# Nanobody replacements against L-fucose mutarotase

Target, L-fucose mutarotase from Acetobacteraceae: MPQERRCYALDLVADASLIAAYEARHRPGAVWPGILADLNARGIVAMEIWRFGTRLFMIAECEEVQTPPGNVPPVVQRWEAEMDRYQRRLPGTPEGEKWRPMTCIFNLSEHLATPGS

Starting nanobody, numbered sequentially along the chain: EVQLVESGGGLVRAGGSLRLSCAASLRISDDDRILVGWFRQDPGKEREFVAAIYWSSGRTSYPDSVKGRFTISKDNARNAVYLQMNNLKPEDTAVYYCAVVRNDISLWYPKYYWGQGTQVTVSS

The predicted pose of the binder on its target:
Amino acid sequence: MPQERRCYALDLVADASLIAAYEARHRPGAVWPGILADLNARGIVAMEIWRFGTRLFMIAECEEVQTPPGNVPPVVQRWEAEMDRYQRRLPGTPEGEKWRPMTCIFNLSEHLATPGS
Amino acid sequence: EVQLVESGGGLVRAGGSLRLSCAASLRISDDDRILVGWFRQDPGKEREFVAAIYWSSGRTSYPDSVKGRFTISKDNARNAVYLQMNNLKPEDTAVYYCAVVRNDISLWYPKYYWGQGTQVTVSS
């Protein structure tokens, strides 16, 4: 089955130096190996993060994992704590959440995939 | 908030079978990052994954220790999951828990909603 893309929003603190540092932390070689391993363990097989001003858009493709995810590794906890310096949660974000799911309002493929067309 | 109620536990001889049921109090979302699973726990130990079913796709997963002996299934209309346990062994003795697991990217951690548990005892 095709992997379904999921989109999420988050903000950055409006500080040019922190924005530049955030981007640097996500370049190849800068992301900790334990973070990459955790993404895989959660079934995330593709991910892009896009920025416009202080707005972030994250696009991910997920697959079903063979084993339900376990405890959060300490390395992930440290990474997320460090990311709090750069990131600003959107208003109304529930406790325990950060990236907010976005609603897909148009998907061309849904209009083209009619059986028998 | 979802509440889960397990049933079907009991005492059975080795080689026997049991079928566990788990009913959810609220309709489980069709989100493909939601799975429903069975876990078991020996006294003094951590809970152990036993079986999972993805609510949307129906795809199942099992650890090697139970593969081929246990089967998880779901009933969308009844908002329920079942665990058929065949060829039971004394080492399968445990409290069995049903759980709904949200593995959504928006969460910092996967979130588990647990049932109360049902005892399964396998005698030699």

All structures and binding effects were computed, and none was tested experimentally.

## Round 1: S57->Y + I105->W + W108->D

For S57->Y + I105->W + W108->D, predicted binding fell sharply. Binder S57 had hydrogen-bonded to target E64, while in CDR3, I105 had rested against target Y8, I44, M58 and C62, and W108 against target E80. The variant could not be placed reliably. Tryptophan may have crowded the largely hydrophobic patch, and aspartate may have been repelled by target E80.

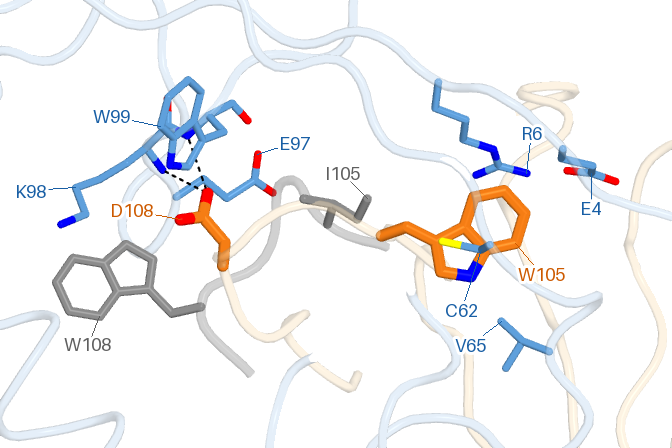
I105->W and W108->D near target R6, C62, E97 and W99, with old side chains gray, new ones orange and target residues blue. Throughout, dashed lines are the polar contacts of just the one model drawn; the text goes by what most predictions agree on, which may be fewer bonds.

## Round 2: Y54->K + R102->N + W108->F

The mutant Y54->K + R102->N + W108->F showed diminished binding in the prediction. In CDR2, Y54 had lain against target E64 and V65 and hydrogen-bonded to the V65 backbone. Binder R102 had only grazed target E97, and W108 had contacted target E80. No dependable complex emerged, perhaps because flexible lysine substituted poorly for the ring at 54.

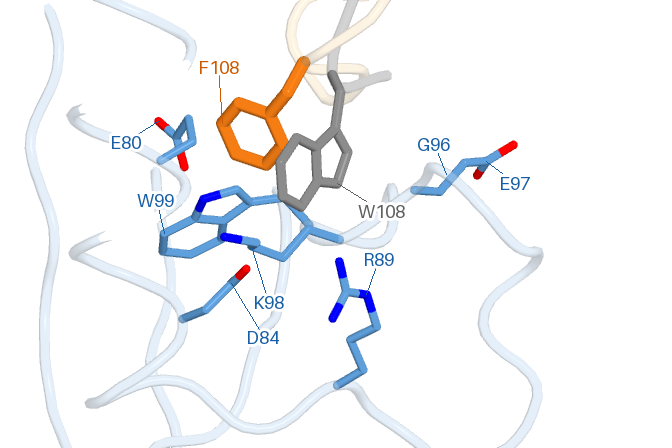
W108->F with target E80, D84, R89 and W99.

## Round 3: D32->E + R102->V + P110->L

When the binder took on D32->E + R102->V + P110->L, its predicted engagement was severely impaired. In CDR1, D32 had formed a salt bridge with target R6 close to the like-charged E4, and in CDR3, P110 had sat against target R42 and P69. The new arrangement was uncertain. Since binder R102 had contributed little contact, the longer acid or the loss of proline's rigidity seemed likelier causes.

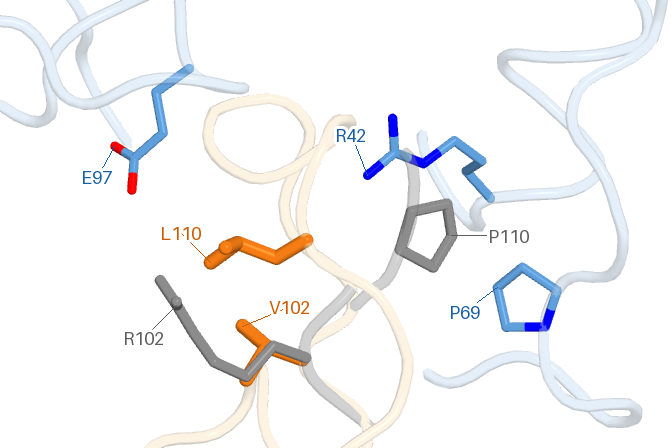
P110->L and R102->V with target R42, P69 and E97, the variant overlaid on the earlier pose.

## Round 4: Y54->W + R59->T + S61->Q

Y54->W + R59->T + S61->Q made little difference to predicted binding. Within CDR2, W54 kept tyrosine's contacts with target E64 and V65, including the hydrogen bond to the backbone. Binder T59 traded packing and a salt bridge with target E64 for a hydrogen bond, and Q61 leaned on target Q66 instead of bonding to its backbone. Binder N103 lost its bond to the target R42 side chain. This surface appeared to accept alternative polar partners, but the starting sequence remained the best design so far.

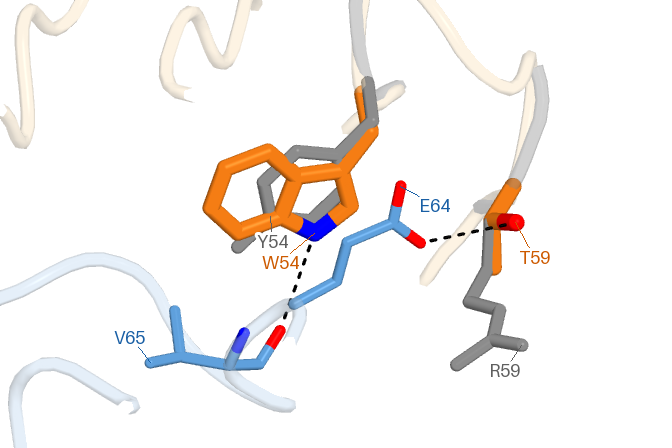
Y54->W and R59->T with target E64 and V65.

## Round 5: I105->L + Y109->N + Y112->F

By the model's estimate, I105->L + Y109->N + Y112->F was a large loss for binding. All lay in CDR3, where I105 had covered the patch around target I44, Y109 had contacted target V72, and Y112 had hydrogen-bonded to the target P69 backbone. No reliable pose was obtained. Leucine's different branching, asparagine's smaller surface and phenylalanine's missing hydroxyl could each have contributed.

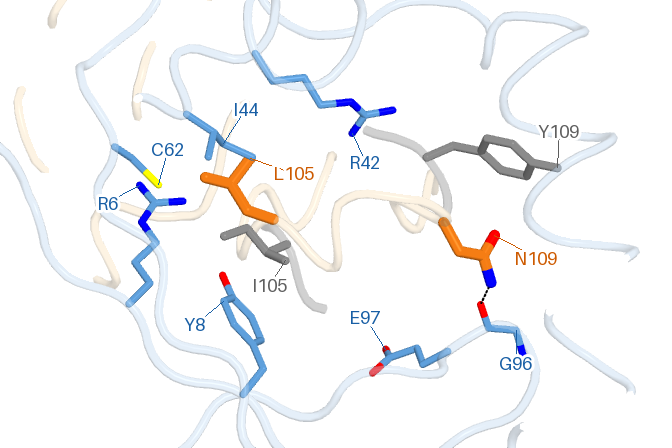
I105->L and Y109->N with target Y8, R42, I44 and C62.

## Round 6: Y54->F + N103->H + Y112->H

With Y54->F + N103->H + Y112->H, predicted binding dropped steeply. Binder Y54 and Y112 had bonded to the backbone of target V65 and P69, respectively, and N103 to both the backbone and side chain of target R42. The variant's position was unresolved. Phenylalanine lacks a hydrogen-bond donor, and the histidines may have missed the geometry of the original bonds.

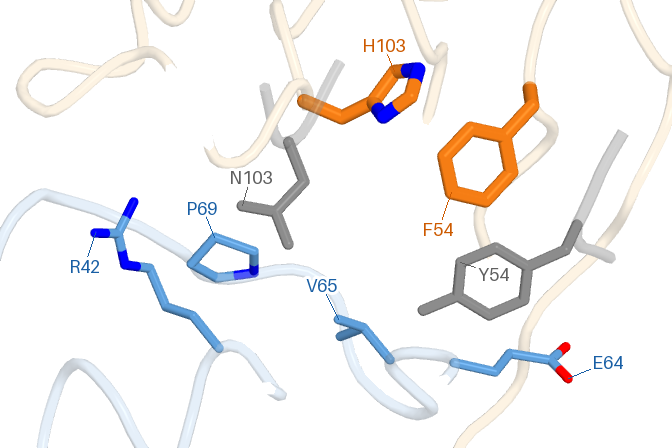
N103->H and Y54->F with target R42, E64, V65 and P69.

## Round 7: D32->K + R59->L + I105->V

The mutant D32->K + R59->L + I105->V had greatly diminished predicted binding. Binder D32 and R59 had formed salt bridges with target R6 and E64, which neither new side chain could reproduce. Valine also offered less surface to the patch around target I44. These changes together may explain why no convincing complex was found.

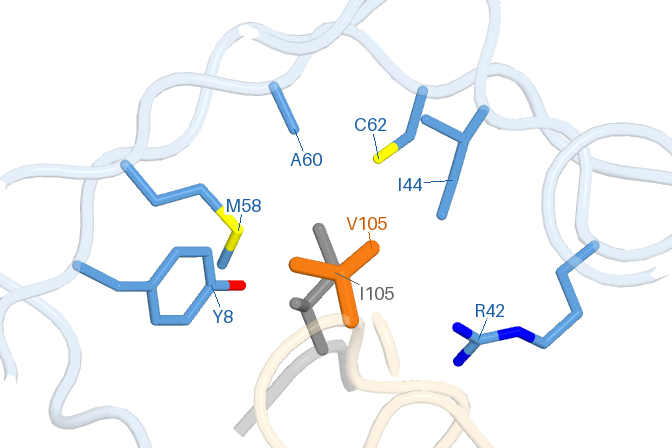
I105->V with target Y8, I44, M58 and C62.

## Round 8: A52->L + R102->V + S106->R

Once the binder carried A52->L + R102->V + S106->R, its predicted engagement was greatly enhanced. In CDR2, A52 had scarcely reached target P68, whereas L52 packed against T67 and P68. In CDR3, S106 had contacted target Y8 and hydrogen-bonded to E97. R106 instead formed a salt bridge with target E97 and lay along E97 and P101, keeping the backbone pairing with K98. Binder V102 made no persistent contact.

Elsewhere, binder S61 gained a bond to target Q66, while D31 lost its salt bridge with target R6. Binder R33 lost contacts with target R42 and C62 and sat close to the like-charged R6. Added hydrophobic packing and charge pairing plausibly outweighed these costs, although no replacement was isolated. This variant became the best design so far, and all three replacements were carried forward.

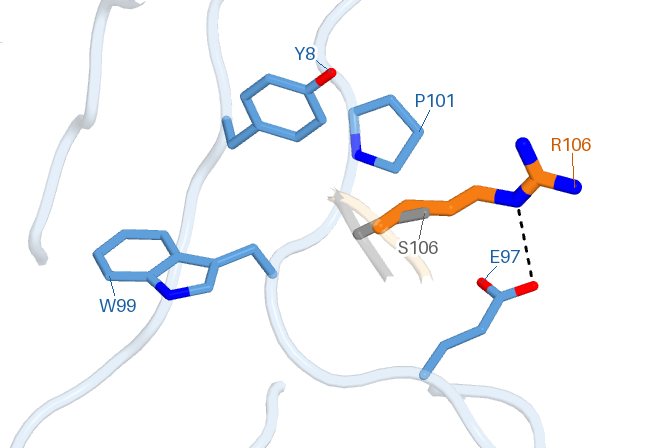
S106->R with target Y8, E97, W99 and P101.

## Round 9: Y54->K + I105->L + Y112->E

Y54->K + I105->L + Y112->E was predicted to impair binding severely relative to the round 8 design. Binder Y54 and Y112 had bonded to the target backbone at V65 and P69, and I105 had contacted target Y8, I44 and M58. The model could not settle on a placement. Glutamate cannot normally donate a hydrogen bond as tyrosine does, and both other replacements had already appeared in poorer variants.

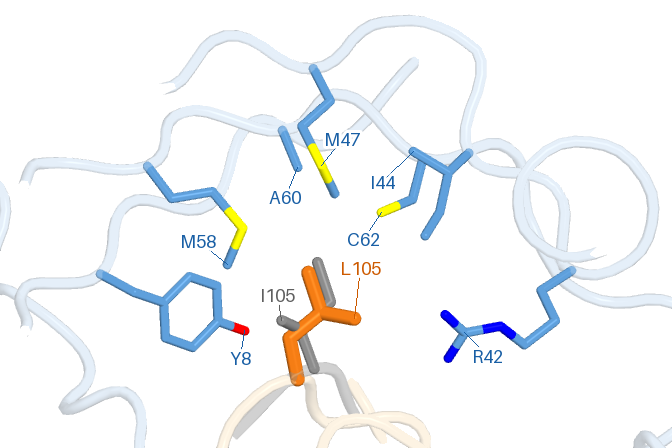
I105->L with target Y8, I44, M58 and A60.

## Round 10: I105->N + L107->D + P110->L

For I105->N + L107->D + P110->L, computed binding went down markedly. The binder shifted, and N105 gave up isoleucine's hydrophobic packing to contact target E4, R6 and Y8, mainly through hydrogen bonds. Binder L107 had brushed target G96 and E97, whereas D107 placed a negative charge beside E97. Binder L110 only skimmed the target where proline had packed on R42 and P69, and D32 lost its salt bridge with target R6. New contacts, including binder F39 with target G70, apparently did not compensate.

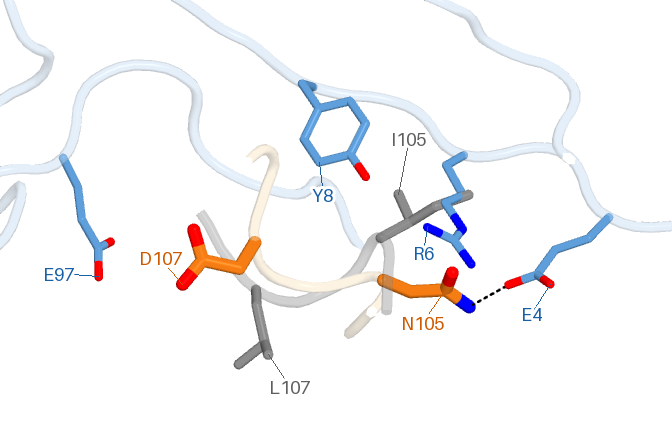
I105->N and L107->D with target E4, R6, Y8 and E97, the old binder overlaid on the new pose.

## Round 11: S61->H + Y109->M + P110->Q

In the prediction, S61->H + Y109->M + P110->Q was a major loss for binding. In the best design so far, S61 had hydrogen-bonded to target Q66 and P110 had contacted target R42 and P69. Binder Y109 had bonded to target D38 and lain across a broad surface including V72, P73 and V76. The variant had no trustworthy pose, possibly because losing neighboring rings loosened CDR3.

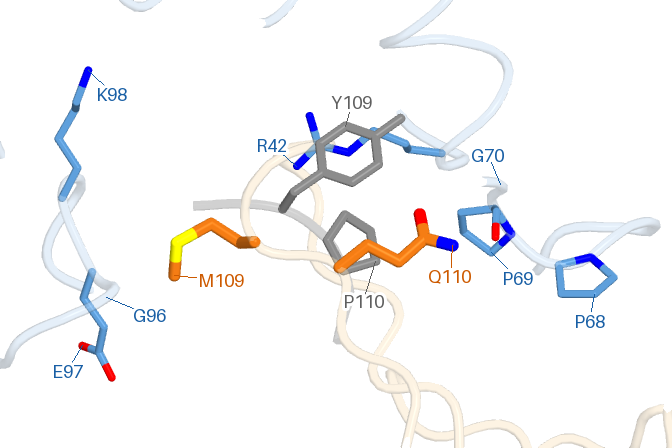
Y109->M and P110->Q with target R42, P68, P69 and G70, the variant overlaid on the earlier pose.

## Round 12: Y54->L + R59->M + N103->F

The mutant Y54->L + R59->M + N103->F showed much weaker predicted binding. Binder Y54 had bonded to the target V65 backbone, R59 to target E64, V65 and Q66, and N103 to the target R42 backbone. None of the nonpolar side chains could supply these interactions, which may explain why the complex was poorly defined.

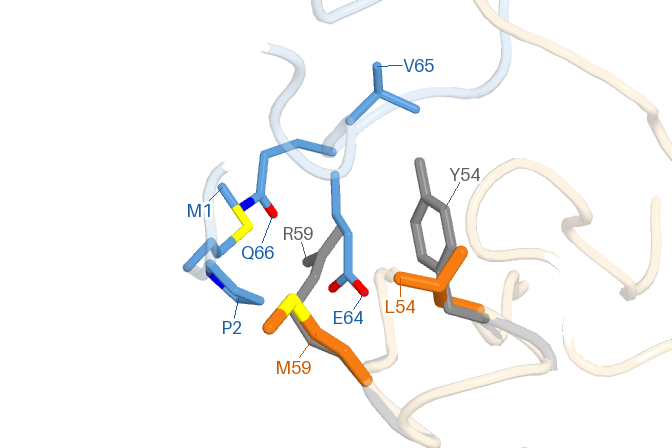
R59->M and Y54->L with target E64, V65 and Q66, the variant overlaid on the earlier pose.

## Round 13: Y54->M + D104->W + L107->T

When the binder took on Y54->M + D104->W + L107->T, its modeled engagement was strongly impaired. Methionine lacked the ring and donor that binder Y54 had presented to target E64 and V65. Binder D104 and L107 had touched the target only lightly, so their contacts explained little. No secure placement was found, and crowding by tryptophan remained a conjecture.

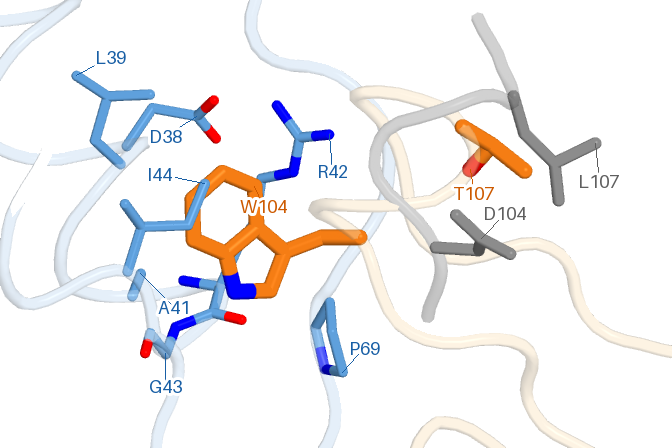
D104->W and L107->T with target D38, R42, I44 and P69, the variant overlaid on the earlier pose.

## Round 14: Y54->H + R106->K + W108->T

Y54->H + R106->K + W108->T improved predicted binding. Binder H54 retained packing on target E64 and the bond to the V65 backbone, and also packed on V65. Binder K106 reproduced arginine's contacts, including the salt bridge with target E97. Binder T108 kept tryptophan's contacts with target E80 and G96 and added a bond from its own backbone to target R42.

Binder R33 regained contacts with target R42, C62 and E63, while R59 lost bonds to target V65 and Q66, and Y109 its bond to target D38. The smaller side chains may have let the loops seat better, though their separate effects were unknown. All three were kept in the new best design so far.

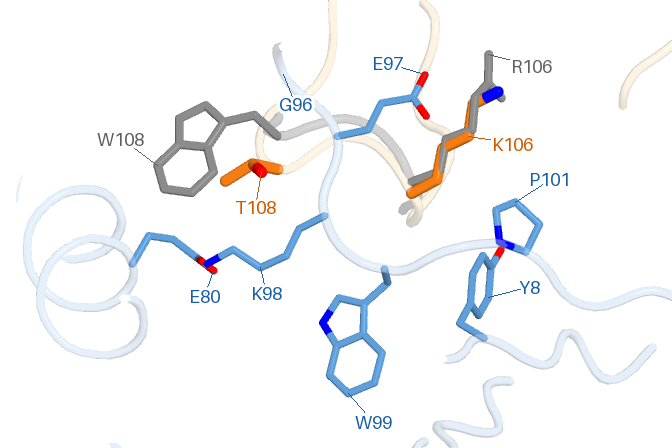
R106->K and W108->T with target E80, G96, E97 and P101.

## Round 15: D32->Q + L52->P + S57->R

As modeled, D32->Q + L52->P + S57->R was a large loss for binding. Binder D32 had paired with target R6, L52 had packed on target T67 and P68, and S57 had bonded to target E64. The variant's orientation was uncertain. Glutamine removed the charge needed for the salt bridge, and proline may have distorted CDR2.

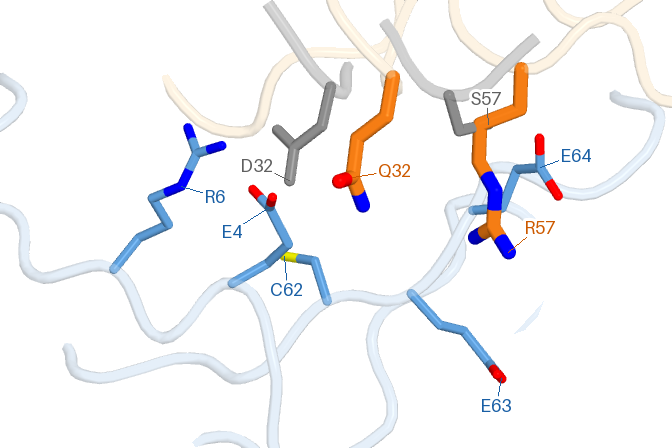
D32->Q and S57->R with target E4, R6, E63 and E64.

## Resulting design and target preferences

The best design overall came from round 14 and carried A52->L + Y54->H + R102->V + S106->K + W108->T. Its interface was modeled with confidence, and its predicted binding far exceeded that of the starting nanobody.

Final sequence: EVQLVESGGGLVRAGGSLRLSCAASLRISDDDRILVGWFRQDPGKEREFVALIHWSSGRTSYPDSVKGRFTISKDNARNAVYLQMNNLKPEDTAVYYCAVVVNDIKLTYPKYYWGQGTQVTVSS

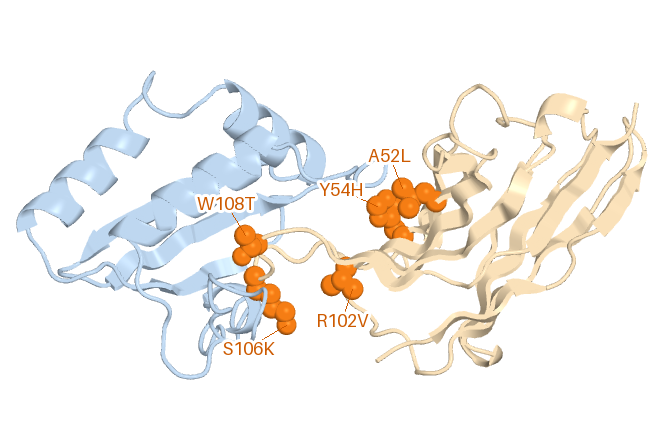
The final complex, with the target pale blue, the binder pale orange and side chains differing from the start as orange spheres.

The predictions favored hydrophobic binder residues at two sites: I105 against target Y8, I44 and C62, and L52 with framework F39 and F49 around target T67 and P68. They also favored complementary charges, with binder D32 facing target R6 and lysine or arginine at 106 facing target E97.

Along target E64 to Q66, the preferred binder had a ring bearing a hydrogen-bond donor at 54 (histidine, tyrosine or tryptophan) and polar side chains at 57, 59 and 61. Target R42 was held by binder N103 and the CDR3 backbone, including that of the small T108, while binder Y109, P110 and Y112 covered the surface around target P69 and V72.

The predictions disfavored variants that replaced binder D32, N103, I105, Y109, P110 or Y112, put nonpolar residues at 54 or 59, or introduced acids near target E80 or E97. Because replacements always came in groups, these preferences remained inferences about individual positions.